The target is the sucrose-phosphatase C-terminal domain-containing protein of a Chloroflexota bacterium.

Target sequence: MNMSERVNREIGELHQFFEDWFLGKLPQTKEAFARFSSHMAEDFHIIPPSGAIISREELINNLWNAHNNTDAEFKIWVENIQVYVRPSFIYATYEEWQRRDGETTVRLSTAIFQEIEGAANQLQWLHVHETWMKP

Starting nanobody, numbered sequentially along the chain: QVQLQESGGGLVQAGGSLRLSCAASGRSLRNADMGWYRQAPGKERELVATILDPFFIIYADSVRGRFTIARDNAKNTVYLQMNSLNPEDTAVYYCNAVVYDRRDGRDYDYWGQGTQVTVSS

Modelled complex:
């Protein structure tokens, strides 16, 4: 599996995890949650469209408490993934689409990865930066 | 159009608890960033806690571990549970919503009128 295929797979699988987690389709256990938590670097941060800087610790606590916290109409998926390989890291841009309660939103996301042994797809998330995108 | 109405403020002794509510009307705010700010006399308005869409929560360092923000989407309401209050928490507390409008690509801020919280020693 080439790097582009691995990155596409990691981004898709993690967003499927988010959908399943928010809908309560996964058990709220450390084992199920590890699909997310084990893939985040120790110093991972995400910047959502508001411009806040969210640490790994904050993200883990927030996501844990967000288990089964949405109604039946929630979908999250990704489109238009572009992968860029550099000597010491990989980054990708993609569209994160959400449908929630009859509303559809789109974020343009940049994710930075490095390779890691033992993780699914052998990729670790280092950073995510997101902006709103017009549909 | 969005209107925000705060309630639940009042006078409480140090060590006590209060729960603030912010009811929104006009539209569903499920996908909005919602939160609480406060302003003590002579000070700038400061962030207390915010829920960023869809699940990110930020607390000011001064309230972390004592305050809990929660959203009830069915009631279009955000809550702030304030425990272990101290006199430095005395302020007017404001509800805030930031709504992204996909048609023009802009964020719009909405504010409530504020509710007074006073913590006596």
């Amino acid at each position: 599996m080439n790097m582009s295929e691995r990155v596409n797979r990691e981004i898709g699988e993690l967003h499927q995890f988010f959908e399943d987690w928010f809908l309560g389709k996964l058990p709220q256990t450390k084992e199920a949650f590890a699909r997310f938590s084990s893939h985040m670097a120790e110093d991972f941060h995400i910047i959502p469209p508001s411009g806040a800087i969210i640490s790994r610790e904050e993200l883990i606590n927030n996501l844990w408490n967000a288990h089964n916290n949405t109604d039946a109409e929630f979908k999250i998926w990704v489109e238009n993934i572009q992968v860029y390989v550099r000597p010491s890291f990989i980054y990708a841009t993609y569209e994160e689409w959400q449908r929630r309660d009859g509303e559809t939103t789109v974020r343009l996301s940049t994710a930075i990865f490095q390779e890691i042994e033992g993780a699914a797809n052998q990729l670790q998330w280092l950073h995510v930066h997101e902006t709103w995108m017009k549909p | 159009q969005v209107q925000l109405q705060e309630s639940g403020g009042g006078l409480v002794q140090a060590g006590g608890s209060l729960r603030l509510s912010c009811a929104a009307s006009g539209r569903s705010l499920r996908n909005a960033d919602m939160g609480w700010y406060r302003q003590a006399p002579g000070k700038e308005r400061e962030l207390v806690a915010t829920i960023l869409d869809p699940f990110f929560i930020i607390y000011a360092d001064s309230v972390r571990g004592r305050f809990t923000i929660a959203r009830d989407n069915a009631k279009n309401t955000v809550y702030l549970q304030m425990n272990s209050l101290n006199p430095e928490d005395t302020a007017v507390y404001y509800c805030n919503a930031v709504v992204y409008d996909r048609r023009d690509g802009r964020d719009y801020d909405y504010w409530g009128q504020g509710t007074q919280v006073t913590v006596s020693s």

All structures and effects described here are computed, coming from comparisons of predicted complexes rather than from measurements.

The first round makes the substitution D107→F in the binder's CDR3. The starting design, which serves as the baseline, has no reliable pose, so D107 has no known partners. Predicted affinity decreases. The variant also lacks a reliable pose, leaving no contacts to explain the result, and D107 stays.

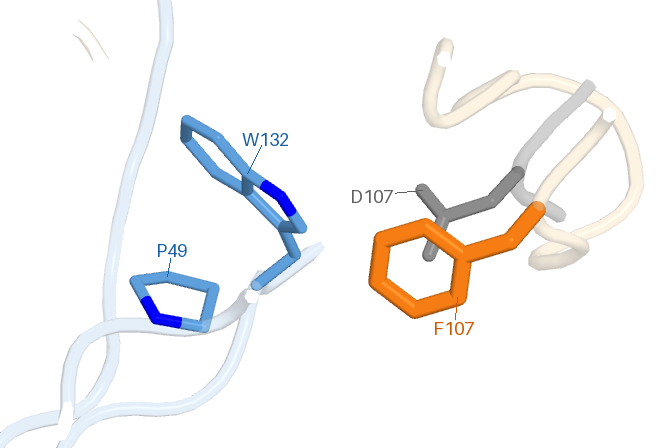
D107→F near target P49 and W132, with the old side chain in gray, the new one in orange and target residues in blue. In every panel, a dashed line is a polar contact in that particular model; the text counts only contacts that most of the models share.

Round 2 tries R102→M, also in CDR3 and again with no known contacts for the old residue. The modelled interface improves, and this variant becomes the baseline. A credible pose emerges, with M102 resting against target T105 and P135. A flexible, nonpolar side chain probably suits this uncharged patch better than arginine.

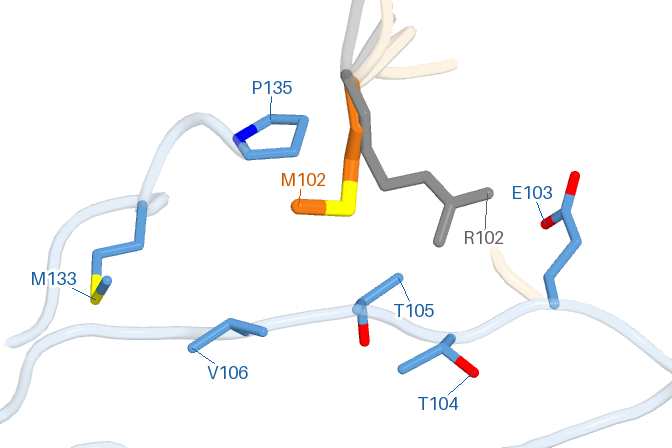
R102→M with target E103, T104, T105, V106, M133 and P135.

Round 3 combines D53→Y, I57→N and I58→V in CDR2. D53 forms salt bridges with target R100 and R107, plus a backbone hydrogen bond to the latter. I57 touches target N62 and bonds to it through the backbone, while I58 lies against target I54. Predicted affinity falls, and the set is discarded. The pose becomes uncertain, perhaps because charge pairing and nonpolar surface are removed together.

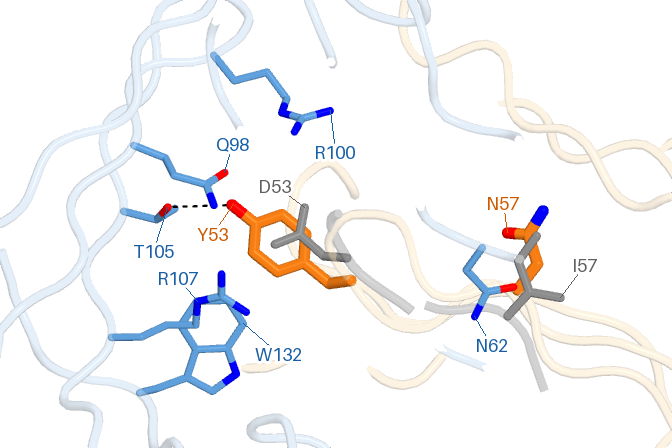
D53→Y and I57→N with target N62, R100, R107 and neighboring residues.

Round 4 brings together R30→S in CDR1, F56→I in CDR2 and M102→Y. R30 pairs with target D71, hydrogen-bonds to T70 and touches D101. F56 contacts target I46, P48, I54 and L59, and M102 meets T105 and P135. The modelled interface is essentially unchanged, so the baseline stands. S30 hydrogen-bonds to target R100 and D101, I56 retains target I54 and L59, and Y102 meets K134 and P135. Binder F55 also reaches target A66. Gains and losses may cancel here.

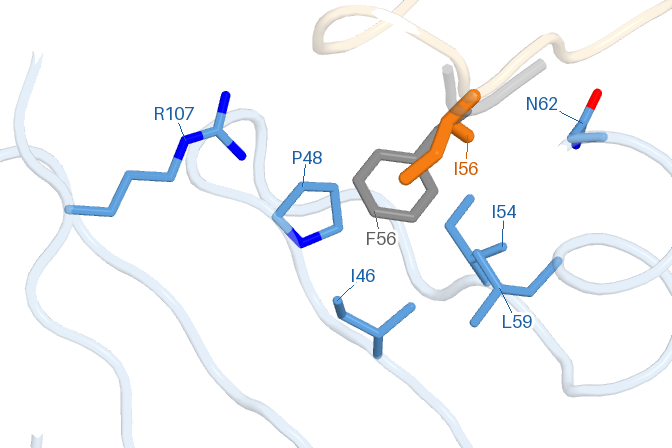
F56→I with target I46, P48, I54, L59, N62 and R107.

Round 5 tests S28→G at a CDR1 position with no lasting target contact. Predicted affinity holds level, and S28 is retained. Glycine makes no steady contact either. Binder R30 loses its salt bridge to target D71, which suggests that this pairing contributes little.

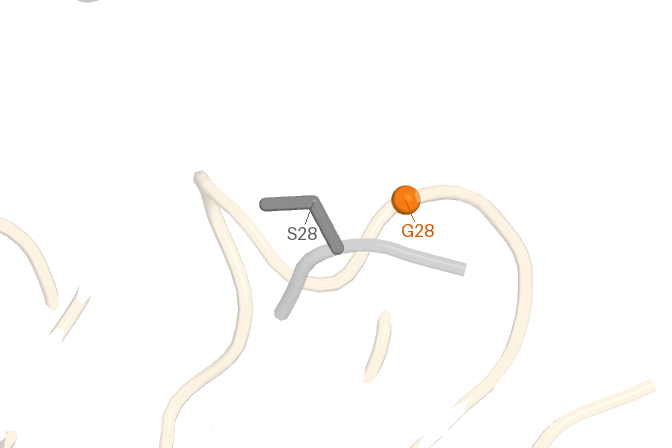
S28→G, with the old binder laid onto the new pose and no target residue close enough to draw.

In round 6 the substitution is P54→F in CDR2, where proline only grazes target Q98, R100 and R107. Predicted affinity increases, giving a new baseline. F54 packs against target F22, F74 and R100, and binder F55 gains target A66. Binder D53 loses its salt bridge to R100 and its backbone bond to R107, and now sits near the like-charged target E130. Filling an aromatic pocket appears to outweigh these costs.

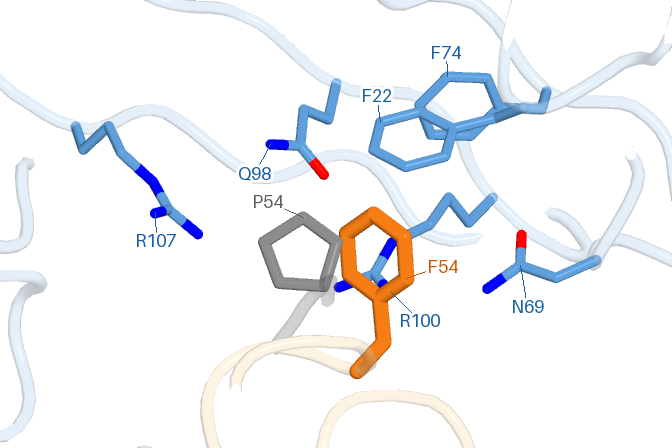
P54→F with target F22, F74, R100 and surrounding residues.

Round 7 introduces N31→L in CDR1, replacing an amide that hydrogen-bonds to target R100 and E103. The modelled interface neither improves nor deteriorates, and N31 remains. Leucine leans on target T105 instead, apparently trading polar contacts for packing of similar worth.

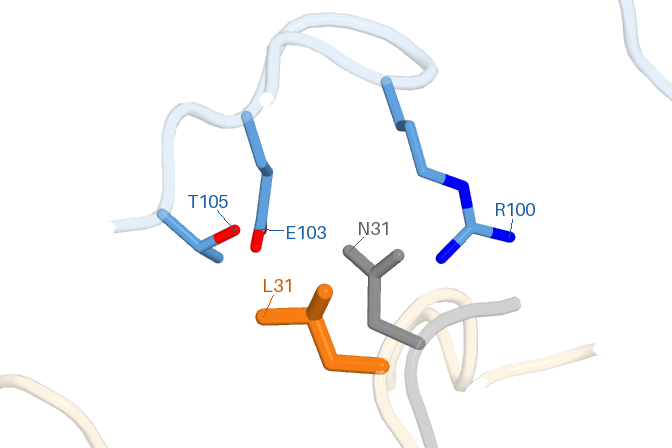
N31→L with target R100, E103 and T105.

Round 8 makes Y100→D in CDR3, where the tyrosine lies against target W132. The modelled interface deteriorates sharply, and the substitution is rejected. Aspartate still touches W132 and even hydrogen-bonds to it. Binder M102 gains target M133, but binder I58 loses target I54. A small charged group is probably a poor replacement for an aromatic face beside tryptophan.

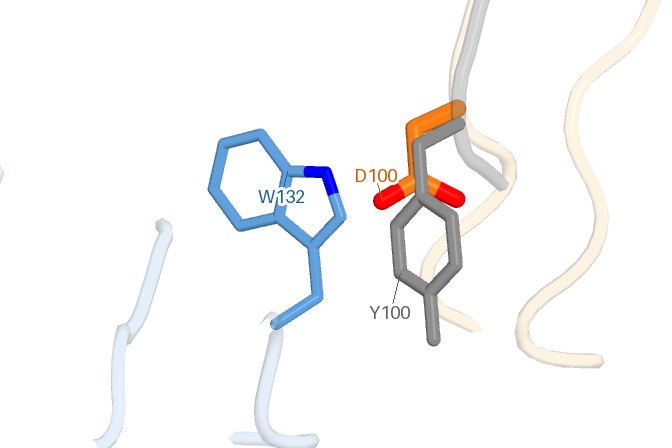
Y100→D beside target W132.

Round 9 changes three adjacent binder residues: F54→Y, F55→I and F56→M. F54 contacts target F22, F74 and R100; F55 contacts F22, L59, N62, L63 and A66; and F56 contacts I46, P48, I54 and L59. Predicted affinity drops steeply, so the baseline is kept. No dependable pose survives. The largely hydrophobic center of the interface is probably disrupted, though this round cannot apportion the blame.

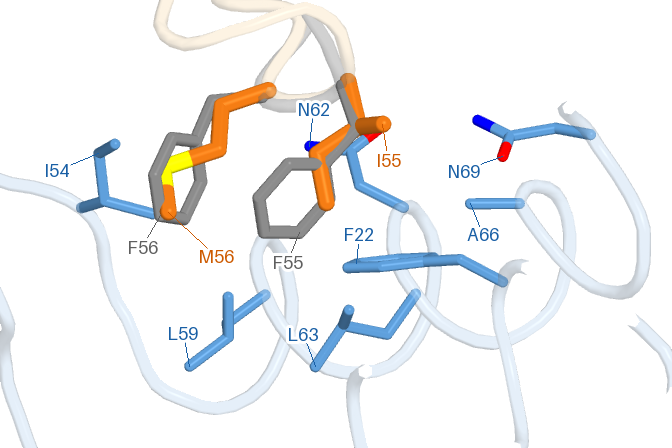
F55→I and F56→M with target F22, I54, L59, N62, L63, A66 and N69.

Round 10 applies F54→I alone, at the ring that meets target F22, F74 and R100. The modelled interface deteriorates, and F54 stays. Isoleucine keeps F22 and R100 but misses F74. Binder F55 loses target A66, while binder I57 gains packing against target N62. Hydrophobicity alone seems insufficient without the reach of the ring.

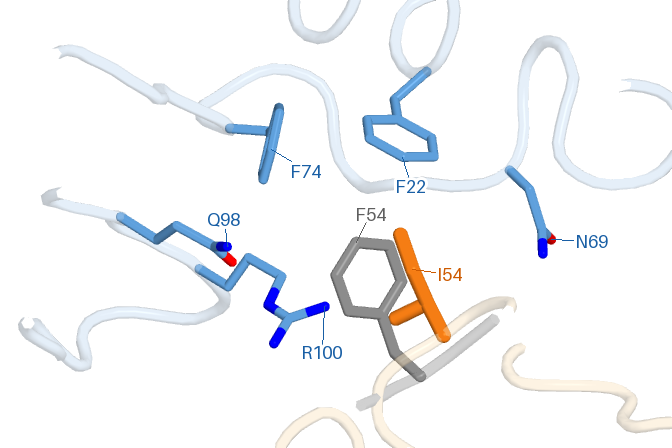
F54→I with target F22, N69, F74, Q98 and R100.

Round 11 combines F56→W, I57→E and I58→D. In the baseline, F56 covers target I46, P48, I54 and L59, I57 makes a backbone hydrogen bond to target N62, and I58 touches target I54. A large decrease in predicted affinity follows, and none of the three is kept. The pose is no longer reliable. Extra bulk and two carboxylates beside a mostly nonpolar surface are plausible causes, but they cannot be separated.

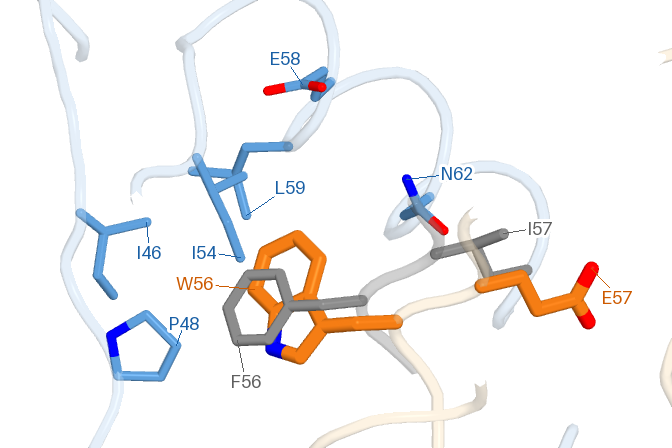
F56→W and I57→E with target I46, P48, I54, E58, L59 and N62.

Round 12 isolates F55→I, whose original ring spans target F22, L59, N62, L63 and A66. Predicted affinity decreases, leaving the baseline in place. Isoleucine packs only against F22, with a backbone hydrogen bond to N62. Binder F54 loses target F74, and binder I57 exchanges its bond to N62 for packing. The broad ring probably both covers the target helix and positions its neighbor.

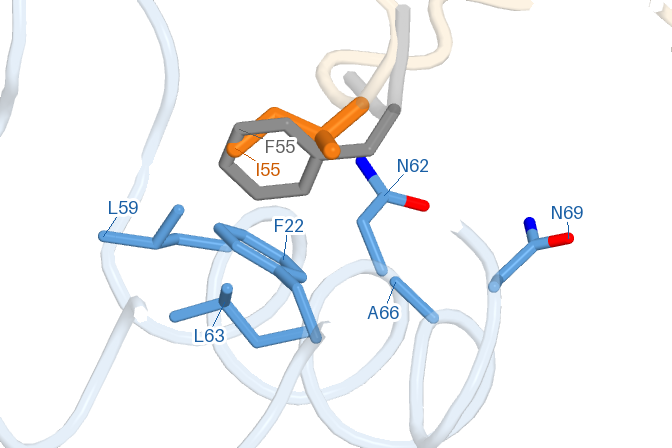
F55→I with target F22, L59, N62, L63, A66 and N69.

Round 13 groups F55→L, I58→W and R103→T. F55 has the same five partners, I58 touches target I54, and R103 in CDR3 just brushes target K134. The modelled interface deteriorates, and the group is dropped. L55 keeps target F22, N62 and L63 but not L59 or A66, W58 meets target A52, and T103 grazes P135. Among other shifts, binder F54 again loses F74. The resemblance to round 12 suggests that the missing ring contributes, although the other substitutions may too.

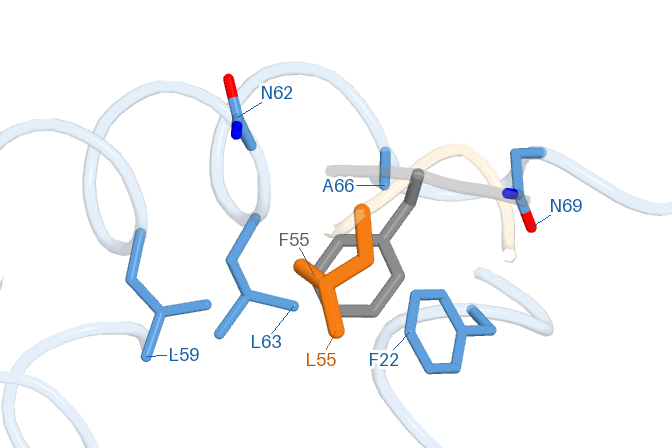
F55→L with target F22, L59, N62, L63, A66 and N69.

Round 14 makes F56→I by itself, replacing the ring that contacts target I46, P48, I54 and L59. Predicted affinity increases greatly, and the variant becomes the baseline. I56 only skims target I54, L59 and N62, so its own contacts do not explain the gain. Elsewhere, binder N31 gains a hydrogen bond to the backbone of target R100, and binder Y100 reaches target T105. The smaller residue may let the loops seat better. In round 4, its effect may have been masked by the accompanying substitutions or may have required F54, which was then absent.

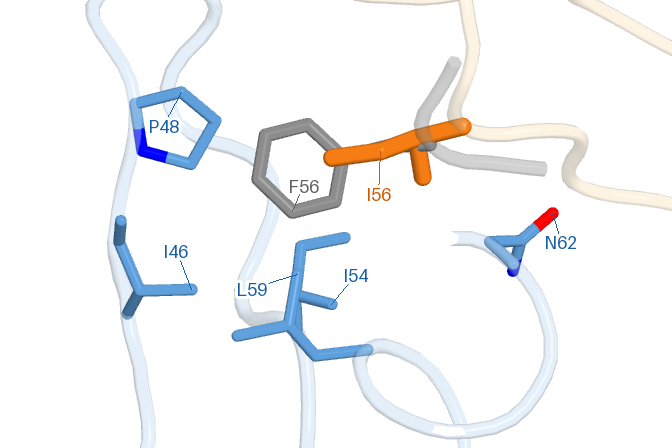
F56→I with target I46, P48, I54, L59 and N62.

Round 15 tests F54→Y, adding a hydroxyl to the ring that packs against target F22, F74 and R100. The modelled interface deteriorates, so phenylalanine is retained. Tyrosine keeps only R100, and binder R30 and N31 lose their hydrogen bonds to that residue. The pocket probably has no room or partner for the hydroxyl.

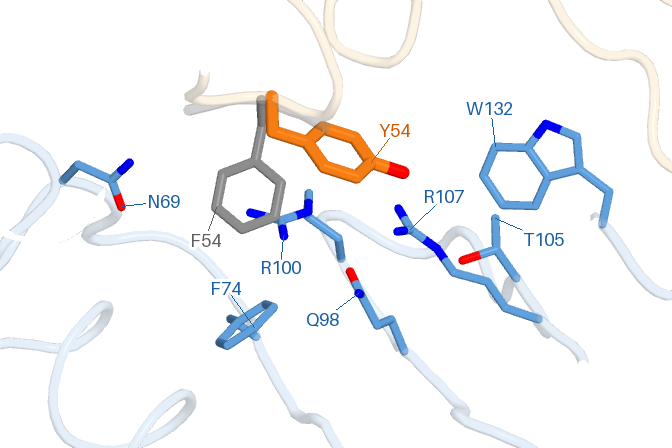
F54→Y with target F74, Q98, R100, R107 and nearby residues.

Round 16 combines R30→S, L52→I and D53→Q. R30 forms salt bridges with target D71 and D101 and a backbone hydrogen bond to R100. L52 in CDR2 grazes target S50 and A52, while D53 pairs with target R107 but lies near E130. Predicted affinity rises, and all three enter the baseline. S30 keeps the backbone bond and hydrogen-bonds to D101, and I52 lightly touches target P48, S50, A52 and I54. Q53 packs against P48 and hydrogen-bonds to R107, and binder I56 settles against target N62. Relief of the repulsion from E130 is a plausible contribution, but no single substitution can be credited.

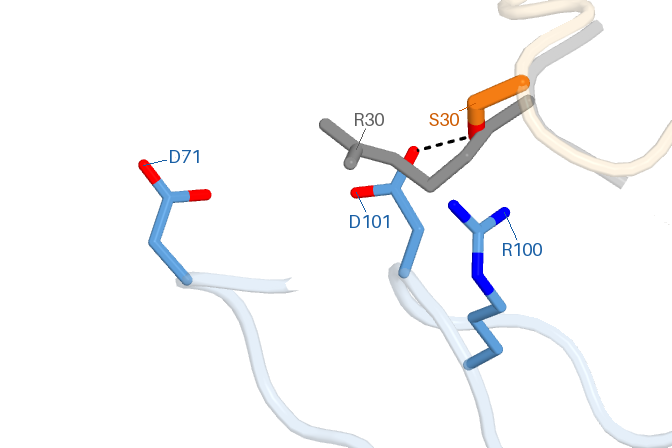
R30→S with target D71, R100 and D101.

Round 17 tries N31→W, where asparagine packs against target R100 and hydrogen-bonds to both its side chain and its backbone. Predicted affinity shows no real change, and N31 is kept. Tryptophan preserves the packing and the backbone bond. Binder R27 loses its salt bridge to target E103, and binder M102 exchanges target W97 for P135. As with leucine, the position seems tolerant but offers no gain.

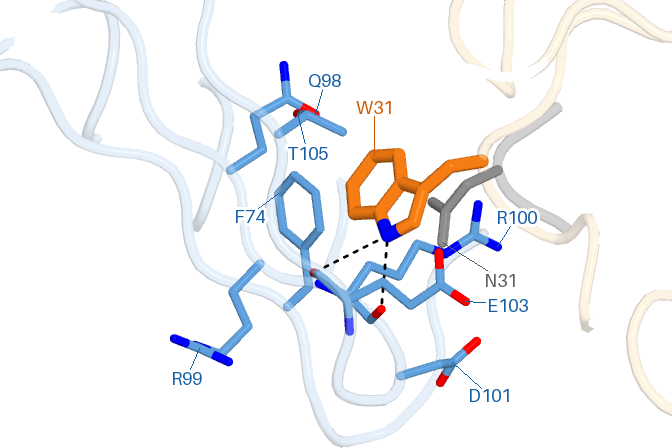
N31→W with target R100, D101, E103 and neighboring residues.

The best design overall is the baseline from round 16, carrying R30→S, L52→I, D53→Q, P54→F, F56→I and R102→M. Its modelled interface is confidently placed and far better than that of the starting nanobody.

Final sequence: QVQLQESGGGLVQAGGSLRLSCAASGRSLSNADMGWYRQAPGKERELVATIIQFFIIIYADSVRGRFTIARDNAKNTVYLQMNSLNPEDTAVYYCNAVVYDMRDGRDYDYWGQGTQVTVSS

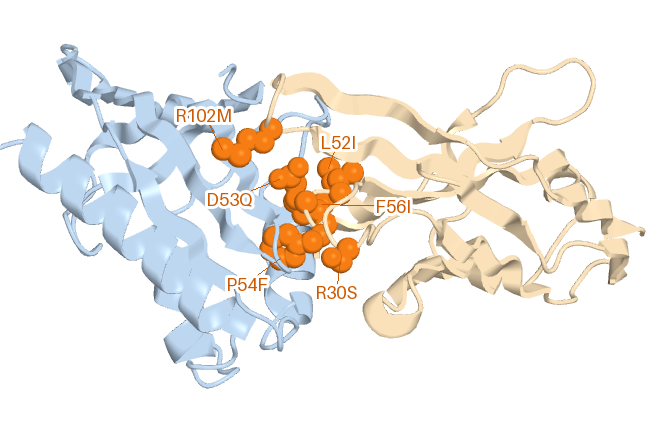
The final complex, with the target in pale blue, the binder in pale orange and side chains that differ from the start as orange spheres.

Against this target, the predictions favor a hydrophobic CDR2 built around two phenylalanines. Binder F54 fills the pocket formed by target F22, F74 and R100, and F55 covers F22 and the helix face at L59, N62, L63 and A66. Binder position 56 does better with isoleucine than with a third phenylalanine, while I57 and I58 hold target N62 and I54. In CDR3, the predictions favor aromatic Y100 against target W132 and T105, and methionine at 102 against W97, T104 and V106.

Around this core, neutral polar residues serve well in the models: binder S30 and N31 at target R100 and D101, and Q53 at target R107. Binder positions 28 and 31 tolerate the changes tried. The predictions argue against an aliphatic residue at binder position 54 or 55, a hydroxyl on the ring at 54, and aspartate at 100. Less certainly, because these were only tested together, they also argue against extra bulk at 56 with acidic residues at 57 and 58.